User: The target is zebrafish TBCC domain-containing protein 1 (tbccd1): PPGSRLVLMSQVCKQTLAKDSEKLNDVNIKLHRCSEAFIYLLSPLWSVTLDKCRNSTLVLGPVRTSVHIQSCENVRVVCVAGRLTIGGSFNCTIHSLTPTRPLLLPGNASLTLGPFHTQYPTLEDHMASAGLAVVPNLWNQPLLFGV

The starting antibody Fv, numbered sequentially along each chain, is: VH: QVQLVQSGAEVKKPGASVKVSCKASGYTFSRYVINWMRQAPGQGLEWMGWISPIIDTDKYADKFQGRVTFTLDTSISTAYMELSRLRSDDTAVYYCARDYGFKWEFDYWGQGTLVTVSS VL: DVVMTQSPLSLPVTLGQPASISCRSSQSLVHEGGKTYLHWYLQKPGQSPQLLIYKVSNRDSGVPDRFSGSGSGTDFTLKISRVEAEDVGVYYCMQGKEYPYTFGQGTKLEIK

Here is the predicted structure of the unmutated complex.
Amino acid sequence: PPGSRLVLMSQVCKQTLAKDSEKLNDVNIKLHRCSEAFIYLLSPLWSVTLDKCRNSTLVLGPVRTSVHIQSCENVRVVCVAGRLTIGGSFNCTIHSLTPTRPLLLPGNASLTLGPFHTQYPTLEDHMASAGLAVVPNLWNQPLLFGV
Amino acid sequence: QVQLVQSGAEVKKPGASVKVSCKASGYTFSRYVINWMRQAPGQGLEWMGWISPIIDTDKYADKFQGRVTFTLDTSISTAYMELSRLRSDDTAVYYCARDYGFKWEFDYWGQGTLVTVSS
Amino acid sequence: DVVMTQSPLSLPVTLGQPASISCRSSQSLVHEGGKTYLHWYLQKPGQSPQLLIYKVSNRDSGVPDRFSGSGSGTDFTLKISRVEAEDVGVYYCMQGKEYPYTFGQGTKLEIK
Repeated sequence: PPGSRLVLMSQVCKQTLAKDSEKLNDVNIKLHRCSEAFIYLLSPLWSVTLDKCRNSTLVLGPVRTSVHIQSCENVRVVCVAGRLTIGGSFNCTIHSLTPTRPLLLPGNASLTLGPFHTQYPTLEDHMASAGLAVVPNLWNQPLLFGV
Repeated sequence: QVQLVQSGAEVKKPGASVKVSCKASGYTFSRYVINWMRQAPGQGLEWMGWISPIIDTDKYADKFQGRVTFTLDTSISTAYMELSRLRSDDTAVYYCARDYGFKWEFDYWGQGTLVTVSS
Repeated sequence: DVVMTQSPLSLPVTLGQPASISCRSSQSLVHEGGKTYLHWYLQKPGQSPQLLIYKVSNRDSGVPDRFSGSGSGTDFTLKISRVEAEDVGVYYCMQGKEYPYTFGQGTKLEIK
């Protein structure tokens, strides 16, 4: 069932991890303590949490619900997501397509927000399956909360 | 049918730069990552890094960081490797190879480009 | 860096006889999900390397079934059940798990 599974990817270090399997369809992903990694999850996903990752690049297929970035440092994230939340993160760059205003929680410094700029062959099909096929992009309209 | 054709041999002096091309044909260029390797005469293979036309990313082996640059011209299905501040121990045959999906399973390689660095 | 150590470095073999090449990594090549990123390449004289075996034991398209790969963790083996003249060249193992990606020193197979 959609959104019922959690896949934890912990301590992915100094490597490229690329997955495009239908087994990741509609799965919740948690990336924890990843460092010096390139991580490509090119499937339609339910939710993604990045926690305590550093010096890494993350490229995500469309995320139906939310991408939550917390306690990350020197991380680049490229995503299409229903919602985007960032907290406690330093020197991170996020390129997104999101129909809701990015939510910025306390503890961030040196964040760069930009528009989504990535393409792969099945992207449009994945956007459709995540309900994000024809939506406005509000990447440049963040909301501050608790600051 | 799949082919990676590299530019011809080069002779360079220390301190110069070299740019090697790798033209791809027979497959969809944008779906494969291009890796670069080198092989000094009589020696083994050394991985230099990769560049991806799928996603705007690249990675250089630490040893070459700051001296090597990978670029792509997708309009002509061509990858380039430029190595600067050449030293005599950079004398090697340089290879490009393709990889699908970051599996490091290099199924097709270019023919190699000999770069000789001598004074 | 992950060091890949091959043995032997020189392998003279009589035609029709079996050959075995060992490759040892300085750390496990298994990552999450159980996949093992160990590959074998053959470089025939005067040619570019060509893929033989990927992920320990899978033969690439067109590779004869006399080639087989095995192993786990840090110890891997490439076997040729009956060596043919066309098998001459240098065999390399390679790890694709962790940066920088590294090759073994090579094993030169020659016919006696």

Model: Every structure and outcome here is a prediction, and none rests on a binding measurement.

User: What does light p.Lys97Glu + p.Tyr99Glu do in the first round?

Model: The pair is disfavored by the calculation, so the starting design stays. It replaces a positive charge and an aromatic ring in CDR-L3 with two acids. Neither design docks reliably, so contacts cannot explain the difference.

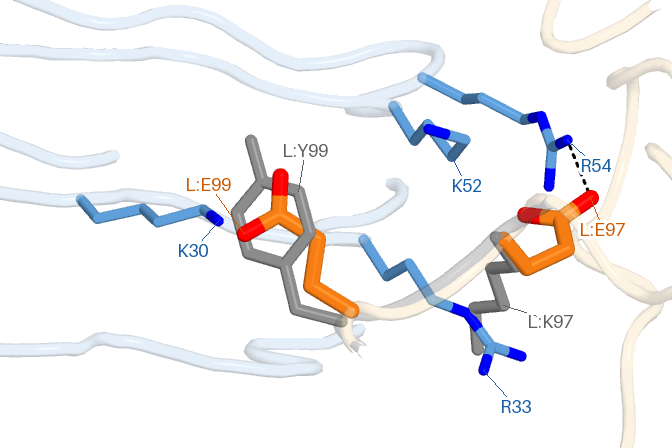
Light p.Lys97Glu + p.Tyr99Glu is shown with the old binder overlaid on the new pose, old side chains gray, new ones orange, and target Lys30, Arg33, Lys52 and Arg54 blue. In every panel, a dashed line is a polar contact in that particular model; the text follows the consensus of the predictions, so the two can differ.

User: What about heavy p.Phe102Asn + light p.Lys97Val?

Model: This variant is a poorer predicted binder than the start and is dropped. CDR-H3 trades a ring for a small amide, while CDR-L3 gains a branched hydrophobic residue. The placement remains uncertain, and neither mutation can be blamed alone.

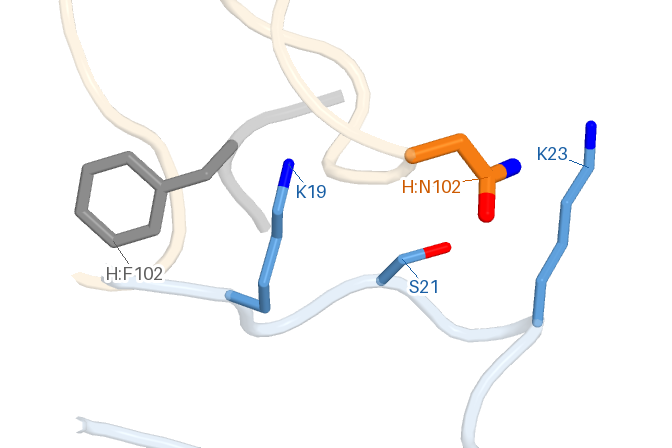
Heavy p.Phe102Asn appears with target Lys19, Ser21 and Lys23, the old binder overlaid on the new pose.

User: And heavy p.Asp58Glu + light p.Lys97Thr?

Model: Together they are expected to enhance affinity, making this the best design so far. The antibody now takes a credible position, with heavy Glu58 in CDR-H2 grazing target Phe38, and light Thr97 just reaching target Lys14 and Gln15. Removing a positive charge near target Lys14 may help, but these faint contacts explain little, and the credit belongs to the pair.

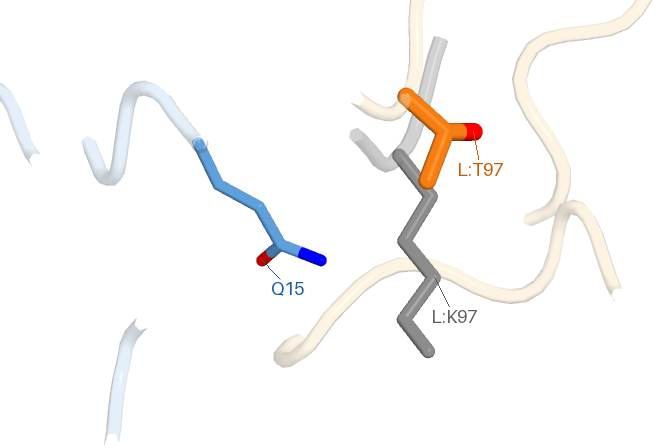
Light p.Lys97Thr is drawn with target Gln15.

User: How does light p.Glu32Leu fare on that background?

Model: It is predicted to bind more weakly, so glutamate stays. In CDR-L1, light Glu32 rests against target Val12 and hydrogen-bonds through its backbone to target Gln15. With leucine the pose becomes uncertain, suggesting that hydrophobicity alone is not enough here.

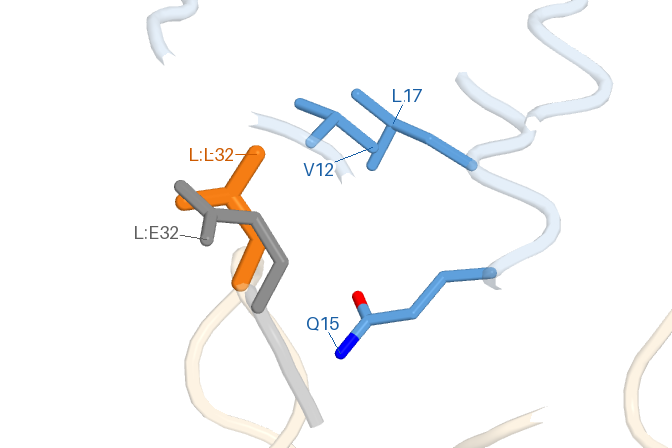
Light p.Glu32Leu is shown with target Val12, Gln15 and Leu17.

User: What happens with light p.Thr97Ser?

Model: The mutation is expected to reduce affinity and is not kept. Threonine only brushes target Lys14 and Gln15, yet serine leaves no dependable pose. Both carry a hydroxyl, so threonine's extra methyl group may help shape CDR-L3.

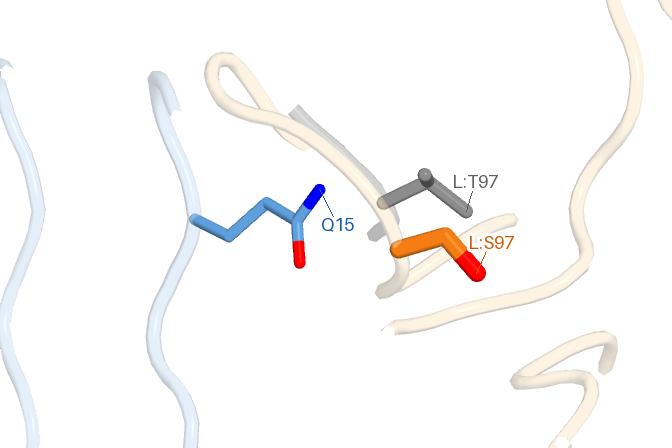
Light p.Thr97Ser appears with target Gln15.

User: How about heavy p.Trp50Tyr + p.Glu58Asp?

Model: That combination is strongly disfavored by the calculation. In the best design so far, heavy Trp50 lies against target Phe38, which heavy Glu58 also skims. With both CDR-H2 side chains smaller, the docking is unreliable. Losing tryptophan's broad ring is a plausible cause, though this round cannot separate the two mutations. Neither is retained.

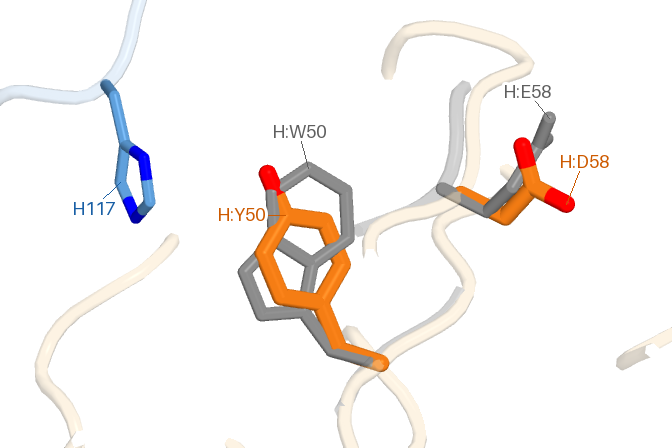
Heavy p.Trp50Tyr + p.Glu58Asp is drawn with target His117, the old binder overlaid on the new pose.

User: What does heavy p.Thr57Ser do?

Model: It gives a poorer predicted binder. Heavy Thr57, also in CDR-H2, both hydrogen-bonds to target Tyr40 and nestles against it. Serine could supply the hydroxyl, but its complex is uncertain, which hints that the methyl group matters too. Threonine stays.

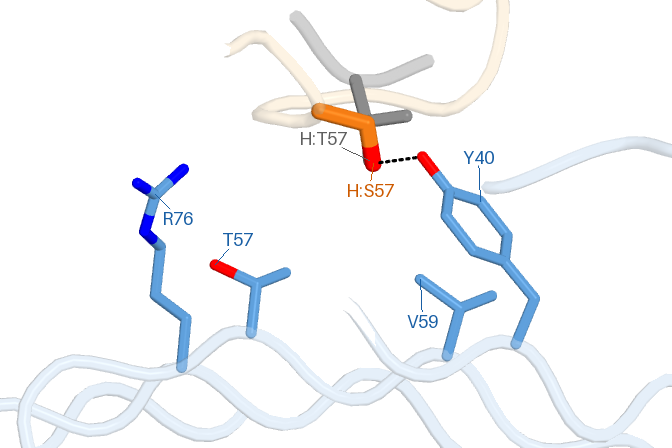
Heavy p.Thr57Ser is shown with the target's Tyr40, Thr57, Val59 and Arg76.

User: And heavy p.Thr57Asn?

Model: This variant is predicted to bind far more weakly than the best design so far and is set aside. Threonine's fit against target Tyr40 gives way to an unresolved pose. Asparagine can form hydrogen bonds, but with different reach and geometry. Taken with serine, this suggests the site prefers a hydroxyl on a compact, branched side chain.

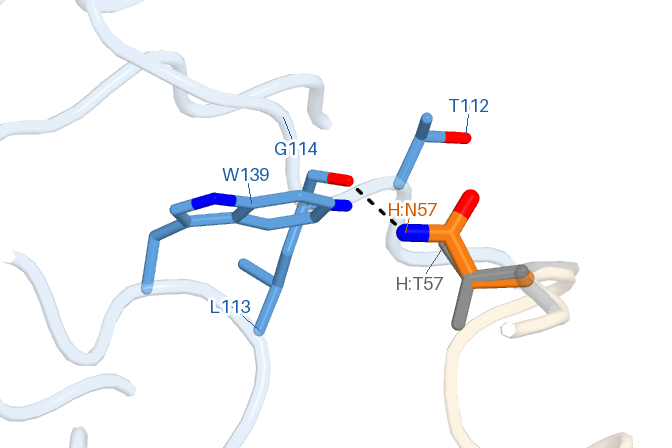
Heavy p.Thr57Asn appears with target Thr112, Leu113, Gly114 and Trp139, the old binder overlaid on the new pose.

User: What comes of light p.Glu32Phe?

Model: The variant is predicted to bind more tightly and becomes the best design so far. Light Phe32 keeps the contact with target Val12 and the backbone hydrogen bond to target Gln15, while also reaching target Met9 and Leu17. A broad, flat ring probably covers this hydrophobic patch in a way that neither charged glutamate nor branched leucine can.

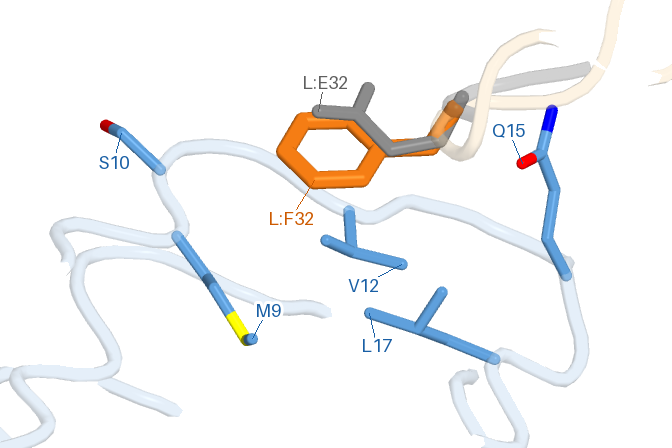
Light p.Glu32Phe is drawn with target Met9, Ser10, Val12, Gln15 and Leu17.

User: How does light p.Phe32Tyr compare?

Model: Predicted affinity is essentially unchanged, so phenylalanine stays. Tyrosine preserves the same contacts and adds a hydrogen bond to the backbone of target Ser10. That bond may only repay the cost of taking the hydroxyl out of water, leaving the ring as the useful feature.

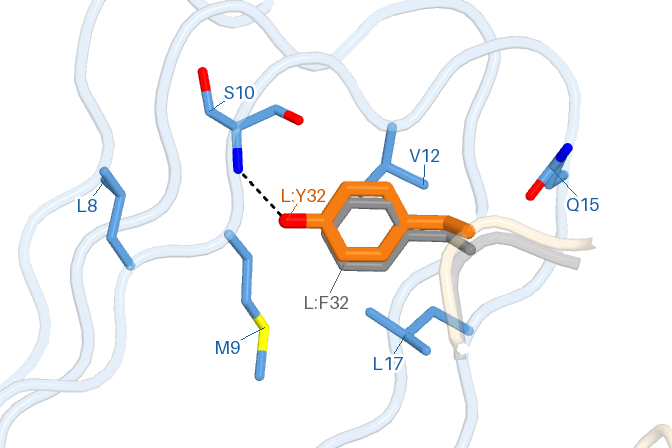
Light p.Phe32Tyr is shown with target Leu8, Met9, Ser10, Val12, Gln15 and Leu17.

User: What about the neighboring position, with light p.Gly33Glu?

Model: The calculation has no clear preference, and glycine remains. Light Gly33 has no lasting contact with the target, whereas glutamate leans on target Leu17 and Lys19 and forms a salt bridge with that lysine. Elsewhere, heavy Arg31 gains a salt bridge to target Asp20, heavy Ile54 meets target Tyr40, and heavy Ile55 exchanges target Tyr40 for Val78. These extra contacts bring no net predicted gain, perhaps because restraining and desolvating a long, charged side chain is costly.

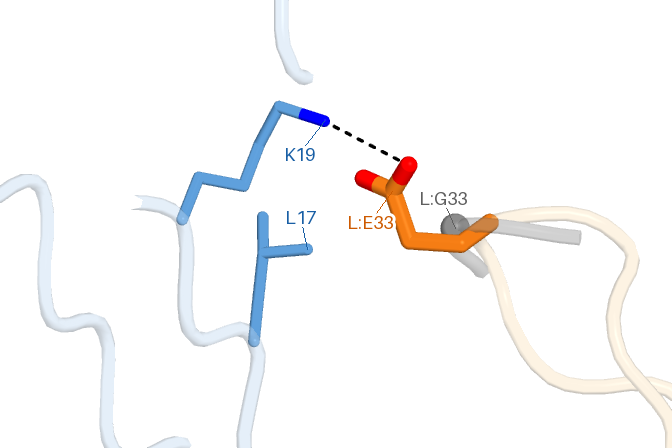
Light p.Gly33Glu appears with target Leu17 and Lys19.

User: And light p.Gly33Arg?

Model: Arginine is expected to reduce affinity sharply and is not kept. Where glycine makes no steady contact, this bulky cation leaves the antibody without a trustworthy placement. Repulsion from target Lys19 is a reasonable inference, and crowding may contribute.

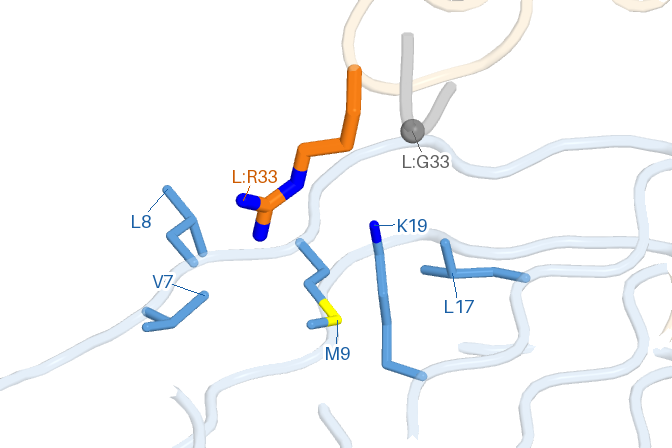
Light p.Gly33Arg is drawn with target Val7, Leu8, Met9, Leu17 and Lys19.

User: What does light p.Gly33Asp do?

Model: It is favored by the calculation and joins the best design so far. Unlike glycine, aspartate reaches target Leu17 and Lys19, though only just. A short acid may benefit from the lysine's charge with less flexibility to lose than glutamate. That would also fit the arginine result, but the contacts alone do not establish it.

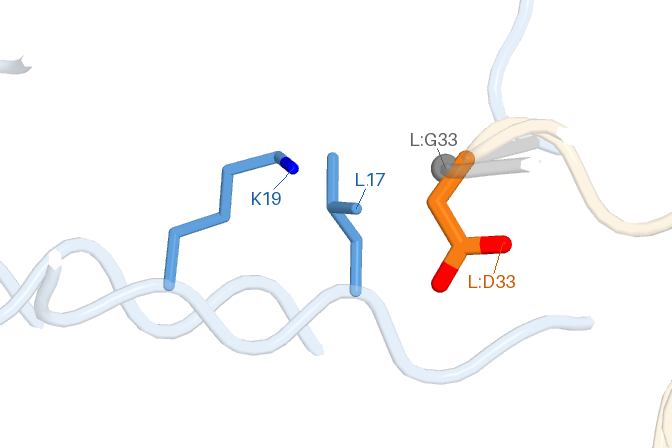
Light p.Gly33Asp is shown with target Leu17 and Lys19.

User: How does a round with heavy p.Trp104Gln + light p.His31Asn turn out?

Model: The result is a much poorer predicted binder, and both mutations are dropped. Heavy Trp104 in CDR-H3 sits against target Thr16, while glutamine makes no persistent contact. Light His31 in CDR-L1 lies along target Gln15 and Leu17 and hydrogen-bonds to the backbone of target Thr16; asparagine offers only a hydrogen bond to target Gln15.

Nearby, light Phe32 loses target Leu17 as light Asp33 settles against it, and light Lys35 approaches the like-charged target Lys19. Heavy Ile55 also trades target Tyr40 for Val78. Replacing both rings probably loosens the fit along the target strand around Thr16, though each mutation's share is unknown.

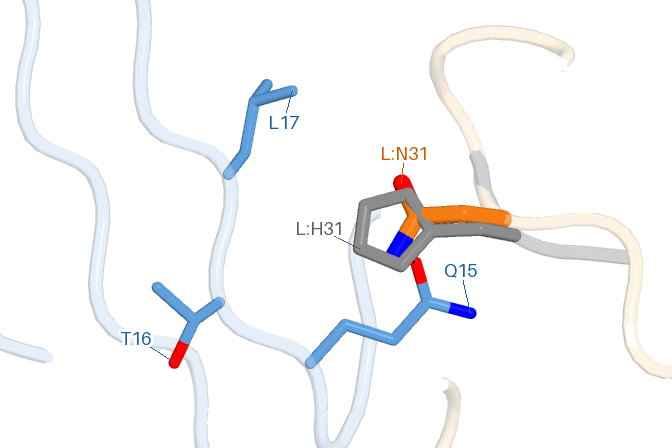
Light p.His31Asn appears with target Gln15, Thr16 and Leu17.

User: Which design ranks highest overall?

Model: The one carrying heavy p.Asp58Glu + light p.Glu32Phe + light p.Gly33Asp + light p.Lys97Thr. It is a far better predicted binder than the start, and its interface is modelled with moderate confidence.

Its sequence is: VH: QVQLVQSGAEVKKPGASVKVSCKASGYTFSRYVINWMRQAPGQGLEWMGWISPIIDTEKYADKFQGRVTFTLDTSISTAYMELSRLRSDDTAVYYCARDYGFKWEFDYWGQGTLVTVSS VL: DVVMTQSPLSLPVTLGQPASISCRSSQSLVHFDGKTYLHWYLQKPGQSPQLLIYKVSNRDSGVPDRFSGSGSGTDFTLKISRVEAEDVGVYYCMQGTEYPYTFGQGTKLEIK

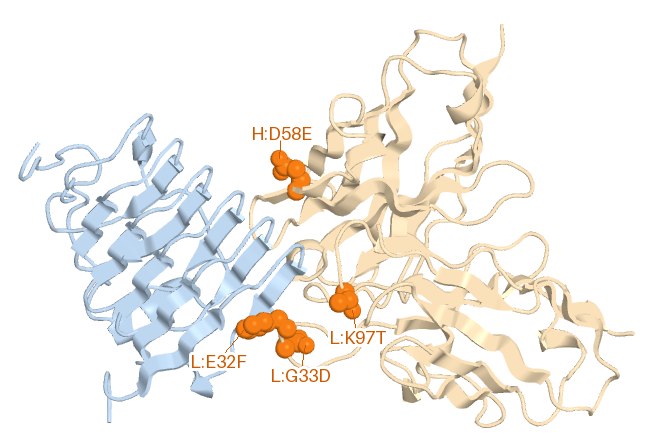
The whole final complex shows the target in pale blue and the binder in pale orange, with side chains that differ from the start as orange spheres.

User: What does this target want from a binder?

Model: The predictions favor aromatic and hydrophobic side chains laid over its strands, supported by hydrogen bonds. On the heavy chain, Trp50 and Lys59 cover target Phe38, Thr57 hydrogen-bonds to target Tyr40, and Ile55 fits against target Tyr40, Val59, Thr118 and Tyr120. Heavy Phe102 and Trp104 meet target Thr16, with the phenylalanine also reaching target Tyr40.

On the light chain, His31 and Tyr99 provide rings and hydrogen bonds along target Lys14 to Leu17, while light Glu98 rests against target Lys14. The calculation prefers an aromatic ring at light position 32 for target Met9, Val12 and Leu17, and a short acid at light position 33 near target Lys19. It also favors light Thr97 together with heavy Glu58.

The predictions argue against arginine at light position 33, leucine at light position 32, serine in place of heavy Thr57 or light Thr97, and asparagine at heavy position 57. Shrinking or removing the interface rings also looks unfavorable, although that evidence comes only from paired mutations.